# Fitting an antibody to a charged face of an ArsR-type domain

Charged side chains are awkward to bind: covering them displaces water, so a binder generally has to offer something in return. On this HTH arsR-type domain-containing protein, an antibody Fv faces strands and loops rich in arginine and glutamate, with a few hydrophobic residues in between.

The target sequence: MFRLLIKVGPEGMLAGEIGDALGVKQNTMSANLSVLTHAGLIRNLREGRSIRYFADMDGVRVLLQFLMEDCCGGRKEMCQPIIEEIACAC

The starting Fv: VH: EVKLEESGGGLVQPGGSMKLSCAASGFTFSKVSMDWVRQSPEKGLEWVAEIFSKSKNYAIHYAESVKGRFTVSRDDSKSSVYLQMNSLRAEDTGIYYCSGITRQYWGQGTLVTVSA VL: QVVLTQSPGIMSASPGEKVTITCSASSSVDEVYWFQQKPGTSPKLWIYSTSNLMSGVPARFRGSGSGTSYSLTISRMEAEDAATYYCQQNEYDYITFGGGTKLEIK

A model of the two together, with the target as the first chain:
């Protein structure tokens, strides 16, 4: 779900489009979207009577910073391989 | 990068007509709704019209102040949205913005002046 | 149609001062959006769904409210925050903006 929104880019996706792309029922999708929204990983904006969802890359940055803050246990050499694996191949 | 670029503004007499264009790039234009929003010193920002995507059957909504005089349209093959303005009035004067993707992206605006 | 009334229309604040801008709706709405606009530039979406900051918006900004009463707060005014702020609602088929609040730095 979240990776789908990253891949789509700036236009985002309507809830129905996400459900169709993933083959997921409405109830399961709504619960997952709520969790991602609460975690700050996606944005939801109203488009007419629908809601459009977007990946929130600032939220991703904040989450990664939080996770990496304690990952190394004070040993930077243990974090370097992890940082290199998650670096964008842009 | 998302880019919106308005054109077609200028000076027009009351009762006249003018057509604005907005060219979009950097996203799949056909999947999103687009808006026209205008701005004047007297009223600030004022929404004008919204045209929805193909998935919403190209539904269109207008502000009451322009209904019957303005027509919004889009051409997905050219990634463009248009605003045909007829029976122009002095109160239609302002900067006209194209905006899209739920008003997250805006063009630079084009000035429309309705004056005798 | 829902009318959004912003208050004040214009204000000044010193650096470090707390700023509160209000947006009152003529009937209840689910949420509001806030836009920032600096002179000679286009509006920017600043706060969405009442309280969520857009990417790149400083943490000193806060949105709050419900029903007919909404606000944008800056905890400590900075010179770069001088701008005009608009609230917006998009309930149903109509979109309306507030009249704007021009915030100046002293």
């Amino acid at each position: 779900m979240f990776r789908l929104l990253i891949k789509v880019g700036p236009e985002g996706m309507l809830a129905g489009e996400i459900g169709d792309a993933l083959g997921v029922k409405q109830n399961t999708m709504s619960a997952n979207l709520s969790v991602l929204t609460h975690a700050g990983l996606i944005r939801n904006l109203r488009e007419g009577r629908s809601i459009r969802y977007f990946a929130d890359m600032d939220g991703v940055r904040v989450l990664l910073q939080f996770l990496m803050e304690d990952c190394c246990g004070g040993r930077k050499e243990m974090c370097q391989p992890i940082i290199e694996e998650i670096a964008c191949a842009c | 990068e998302v880019k919106l670029e308005e054109s077609g503004g200028g000076l027009v007499q009351p009762g006249g007509s003018m057509k604005l264009s907005c060219a979009a790039s950097g996203f799949t234009f056909s999947k999103v709704s687009m808006d026209w929003v205008r701005q004047s010193p007297e009223k600030g920002l004022e929404w004008v019209a919204e045209i929805f995507s193909k998935s919403k059957n190209y539904a269109i909504h207008y502000a009451e102040s322009v209904k019957g005089r303005f027509t919004v349209s889009r051409d997905d093959s050219k990634s463009s949205v248009y605003l045909q303005m007829n029976s122009l009035r002095a109160e239609d004067t302002g900067i006209y913005y194209c905006s899209g993707i739920t008003r997250q992206y805006w063009g630079q605006g084009t000035l429309v002046t309705v004056s005798a | 149609q829902v009318v959004l009334t912003q208050s004040p229309g214009i204000m000044s604040a010193s650096p470090g001062e707390k700023v509160t801008i209000t947006c009152s709706a003529s009937s209840s709405v689910d949420e509001v959006y806030w836009f920032q606009q600096k002179p000679g530039t286009s509006p920017k979406l600043w706060i969405y769904s009442t309280s969520n900051l857009m990417s790149g918006v400083p943490a000193r900004f806060r949105g709050s409210g419900s029903g007919t009463s909404y606000s944008l707060t800056i905890s400590r005014m900075e010179a770069e925050d001088a701008a005009t702020y608009y609230c917006q609602q998009n309930e149903y088929d109509y979109i309306t903006f507030g009249g704007g609040t021009k915030l100046e730095i002293k």

All structures here are predictions, and every verdict on binding is computed from them rather than measured. Antibody residues carry HC or LC for heavy or light chain, and all others belong to the target. Numbering runs sequentially along each chain. Each mutant is built on the current lead and compared with it.

## The heavy-chain loops and CDR-L3

What does HC Ile101Phe do in CDR-H3, where the isoleucine rests against Pro10, Glu11 and Phe54? Predicted affinity is far lower. No reliable binding pose emerges, so the cause is uncertain, though a rigid ring may be too bulky here.

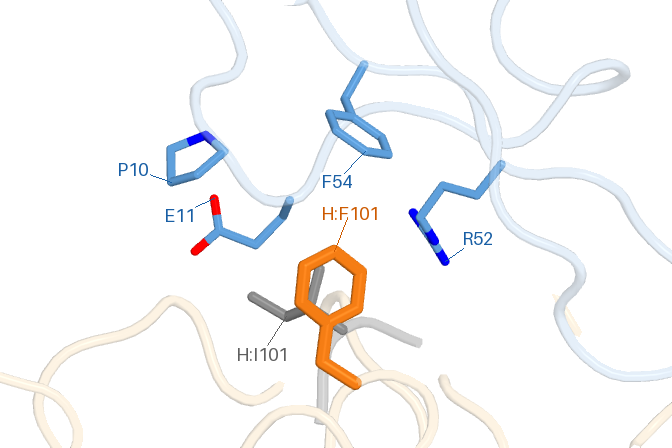
HC Ile101Phe near Pro10, Glu11, Arg52 and Phe54, with the old side chain gray, the new one orange and target residues blue. Only one of the repeated predictions is pictured each time, with dashes for its possible hydrogen bonds; a bond that most other predictions lack is treated as absent in the text.

How does HC Lys56Phe fare in CDR-H2, replacing a lysine that hydrogen-bonds to Ser50? It is predicted to be harmless but brings no gain, so the lysine stays. The ring lies against Leu14, Glu47 and Ser50, and this packing may offset the lost bond.

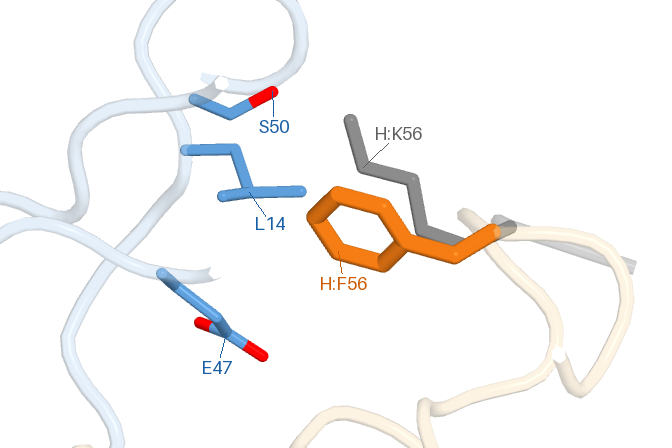
HC Lys56Phe with Leu14, Glu47 and Ser50.

What about HC Tyr105His + LC Tyr92Pro? The first tyrosine, in CDR-H3, grazes Pro10, while the second, in CDR-L3, has no lasting target contact. Predicted affinity barely moves, and the pair is dropped. The proline meets Arg49 and the histidine makes no stable contact, modest changes at what seems to be the rim.

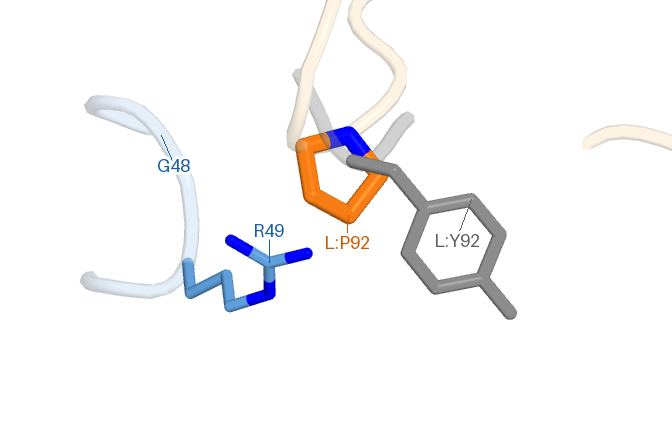
LC Tyr92Pro with Gly48 and Arg49.

## The strand from Leu45 to Glu47

In CDR-L1, a tyrosine packs against Leu45 and hydrogen-bonds to the Arg46 backbone, so what follows from LC Tyr33His? The mutant outperforms in silico and becomes the current lead. The smaller histidine only brushes Leu45, and light-chain contacts with Arg43, Asn44 and Arg46 fall away, while HC Phe27 gains one with Glu11. The Fv may settle differently, but the contacts do not explain the gain.

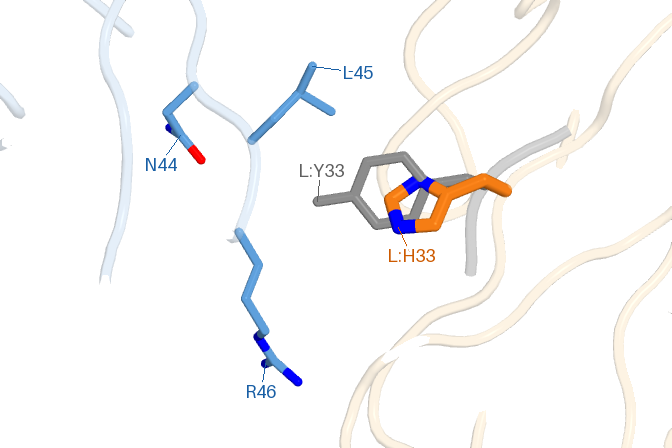
LC Tyr33His with Asn44, Leu45 and Arg46.

What happens with HC Ser33Ala, at a CDR-H1 serine that leans on Glu47 in the current lead? The mutation is expected to enhance affinity and is kept. Alanine preserves the packing and adds a backbone hydrogen bond to Glu47, while HC Val32 reaches Arg52. Removing the hydroxyl plausibly lets the loop sit closer.

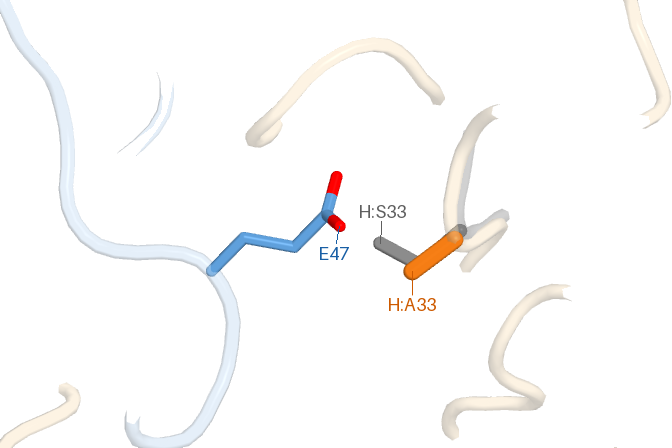
HC Ser33Ala with Glu47.

## CDR-H1 and CDR-H3

Next, what comes of HC Ala33Pro + HC Ile101Leu, changing the alanine bonded to Glu47 and the isoleucine against Pro10, Glu11 and Phe54? The pair underperforms badly in silico and is discarded. Proline, which has no backbone NH, loses the hydrogen bond, and leucine no longer reaches Phe54. Either loss could be responsible.

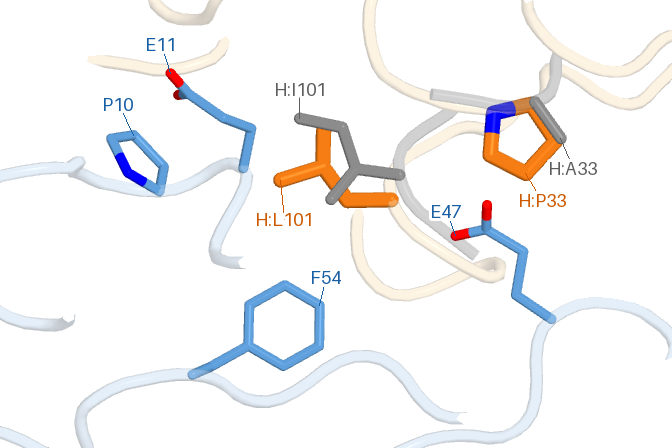
HC Ile101Leu + HC Ala33Pro with Pro10, Glu11, Glu47 and Phe54.

How does HC Ile101Tyr compare with isoleucine on that same Pro10, Glu11 and Phe54 patch? It is predicted to be very harmful. As with phenylalanine, the complex cannot be modelled with confidence. Together, the variants suggest that this spot needs isoleucine's compact, branched shape as well as its hydrophobicity.

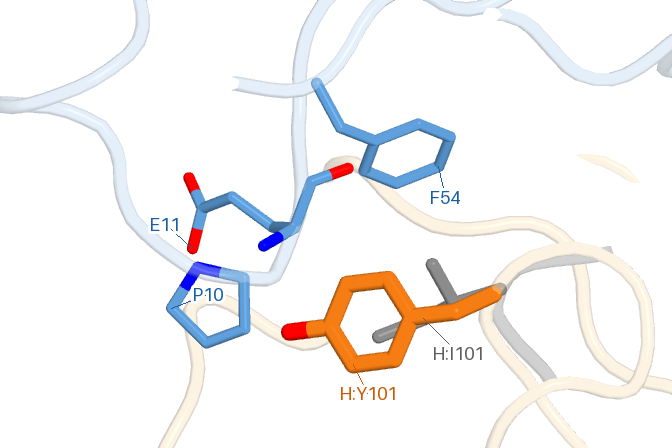
HC Ile101Tyr with Pro10, Glu11 and Phe54.

What is the effect of HC Arg103Asp, a charge reversal at a CDR-H3 residue that only skims Arg46? It is expected to reduce affinity sharply, so the arginine remains. Aspartate finds no stable partner on the target, and LC Asn90 loses its hydrogen bond to the Arg46 backbone. The arginine may help hold neighboring loops in position.

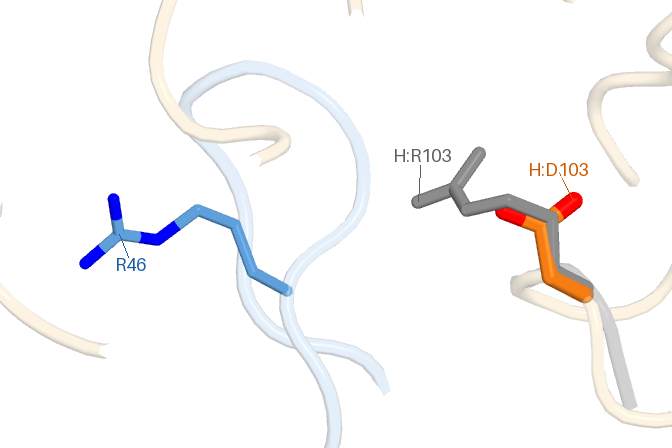
HC Arg103Asp with Arg46.

## The light chain opposite Arg49 and Arg43

Where does LC Asp93Thr leave the design, given that this CDR-L3 aspartate forms a salt bridge with Arg49? Predicted affinity is about the same, and the current lead stands. Threonine makes no lasting contact, which suggests the bridge contributes little.

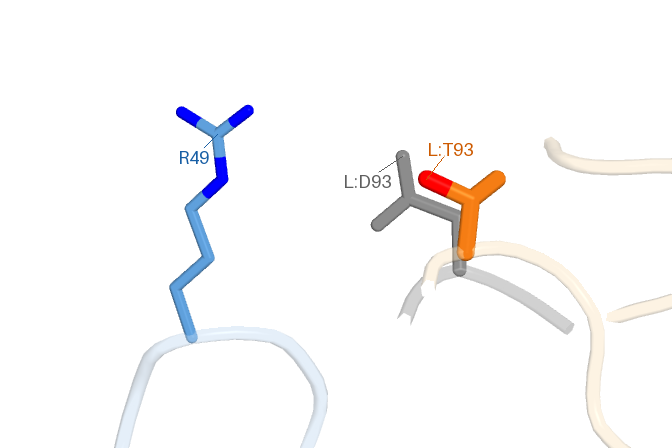
LC Asp93Thr with Arg49.

And LC Asp93Ser, which puts a smaller side chain in place of the same Arg49 partner? This too is neutral in silico and is not adopted. Serine also lets go of the target. Water competes well for exposed charges, which may explain why both mutants cope without the bridge.

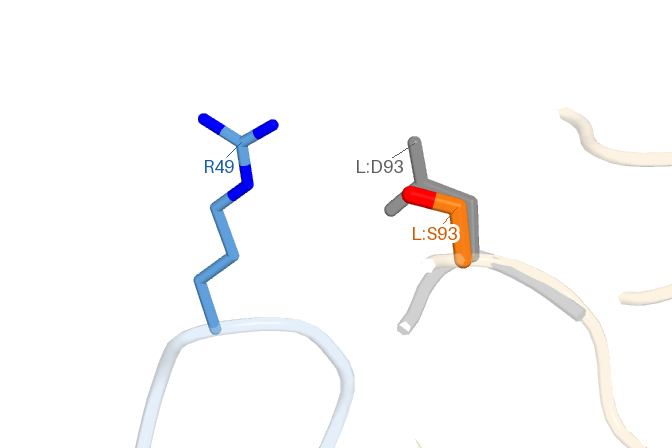
LC Asp93Ser with Arg49.

What does LC Tyr48Arg do to a framework position that lies against Arg43 and Leu45? The mutant draws level in silico, and tyrosine is retained. Arginine keeps both contacts despite bringing its positive charge near Arg43. Its long chain and flat tip may stand in for the ring.

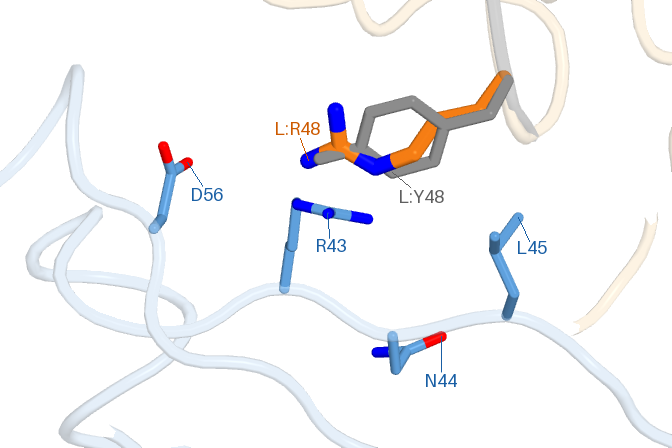
LC Tyr48Arg with Arg43, Asn44, Leu45 and Asp56.

## CDR-H2 and CDR-H3

How does HC Ser55Arg + HC Tyr105Asn turn out, when the CDR-H2 serine has no regular target contact and the tyrosine now rests on Pro10? Predicted affinity is higher, making this the current lead. The arginine reaches a target helix, where it packs against Gly16 and Glu17, hydrogen-bonds to the Gly16 backbone and forms a salt bridge with Asp20. The asparagine leaves Pro10, and HC Thr102 picks up Arg52. Matching a positive charge to an acidic helix is an appealing explanation, but neither mutation is tested alone.

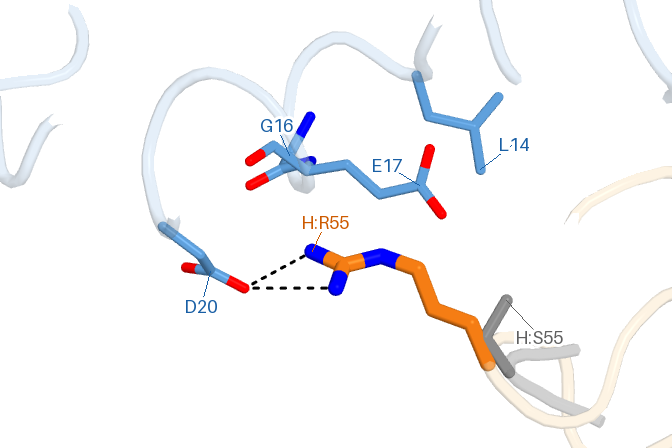
HC Ser55Arg with Leu14, Gly16, Glu17 and Asp20.

What changes with HC Thr102Val, at a CDR-H3 threonine nestled among Leu45, Glu47 and Arg52? The computed affinity holds steady, so threonine stays. Valine has nearly the same shape and keeps the same neighbors, implying that fit matters more here than the hydroxyl.

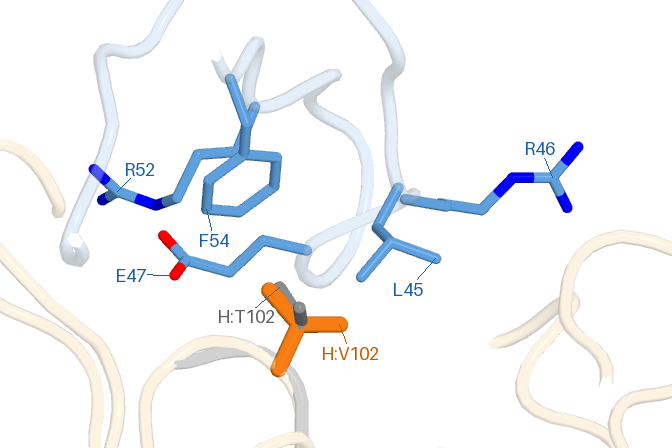
HC Thr102Val with Leu45, Arg46, Glu47, Arg52 and Phe54.

## The strand from Arg43 to Arg46

What does LC Tyr48Leu make of the tyrosine's place against Arg43 and Leu45? Predicted affinity is much lower, and the mutant is set aside. Leucine still touches both, and although HC Thr102 loses Arg52, the contacts hardly account for such a drop. Since arginine is tolerated, this position may need a long side chain with a flat, polar end.

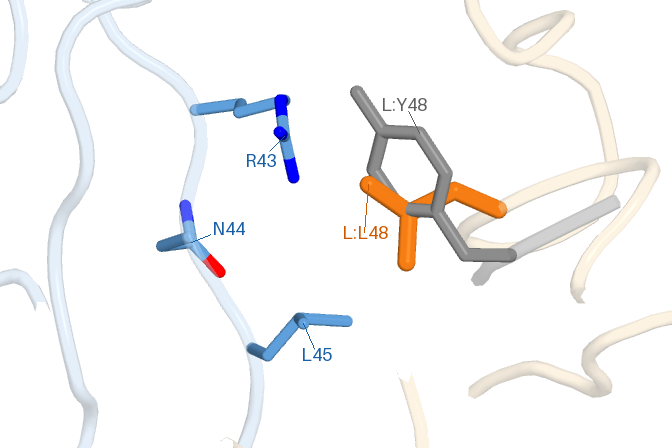
LC Tyr48Leu with Arg43, Asn44 and Leu45.

How does LC Ser49Lys + LC Glu91Tyr perform, with the CDR-L2 serine just brushing Asn44 and Leu45, and the CDR-L3 glutamate grazing Arg46? The pair is predicted to make little difference and is not carried forward. Lysine packs against Asn44 and hydrogen-bonds to it, while tyrosine remains marginal at Arg46. The new bond may only repay the cost of immobilizing a flexible side chain.

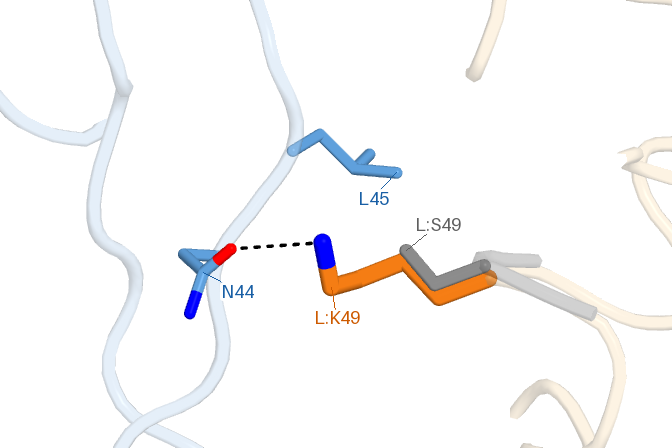
LC Ser49Lys with Asn44 and Leu45.

What results from HC Arg103Ile + LC Asn90His, replacing the arginine that skims Arg46 and the CDR-L3 asparagine bonded to its backbone? The mutant underperforms by a wide margin in silico. It yields no dependable pose, and the blame cannot be divided, though it echoes the earlier loss when HC Arg103 is replaced alone.

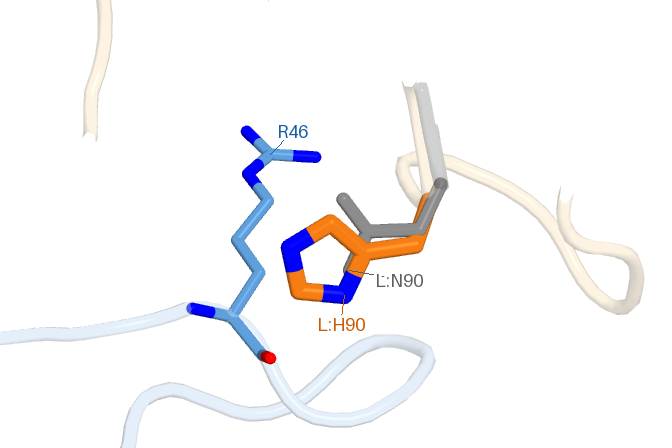
LC Asn90His with Arg46.

## What the target asks of a binder

The best design carries LC Tyr33His + HC Ser33Ala + HC Ser55Arg + HC Tyr105Asn. Its predicted affinity is far higher than the starting Fv's, and its interface is modelled with moderate confidence.

The final Fv: VH: EVKLEESGGGLVQPGGSMKLSCAASGFTFSKVAMDWVRQSPEKGLEWVAEIFSKRKNYAIHYAESVKGRFTVSRDDSKSSVYLQMNSLRAEDTGIYYCSGITRQNWGQGTLVTVSA VL: QVVLTQSPGIMSASPGEKVTITCSASSSVDEVHWFQQKPGTSPKLWIYSTSNLMSGVPARFRGSGSGTSYSLTISRMEAEDAATYYCQQNEYDYITFGGGTKLEIK

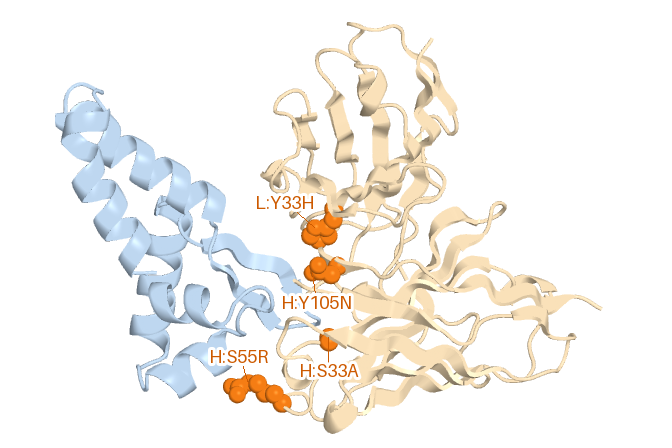
The whole final complex, with the target pale blue, the binder pale orange and side chains that differ from the start as orange spheres.

The predictions favor close-fitting side chains at the center: isoleucine at HC 101 against Pro10, Glu11 and Phe54, threonine or valine at HC 102, and alanine at HC 33 with its backbone bonded to Glu47. On the light chain, they prefer histidine to tyrosine at LC 33 and accept tyrosine or arginine at LC 48, over Arg43 and Leu45. They support keeping HC Arg103 and, less certainly, LC Asn90 near Arg46. Arginine at HC 55, facing Asp20, is favored in combination with asparagine at HC 105.

HC 56 and LC 93 look more forgiving. The changes the models argue against are aromatic rings at HC 101, aspartate at HC 103, leucine at LC 48, and the pairs HC Ala33Pro + HC Ile101Leu and HC Arg103Ile + LC Asn90His.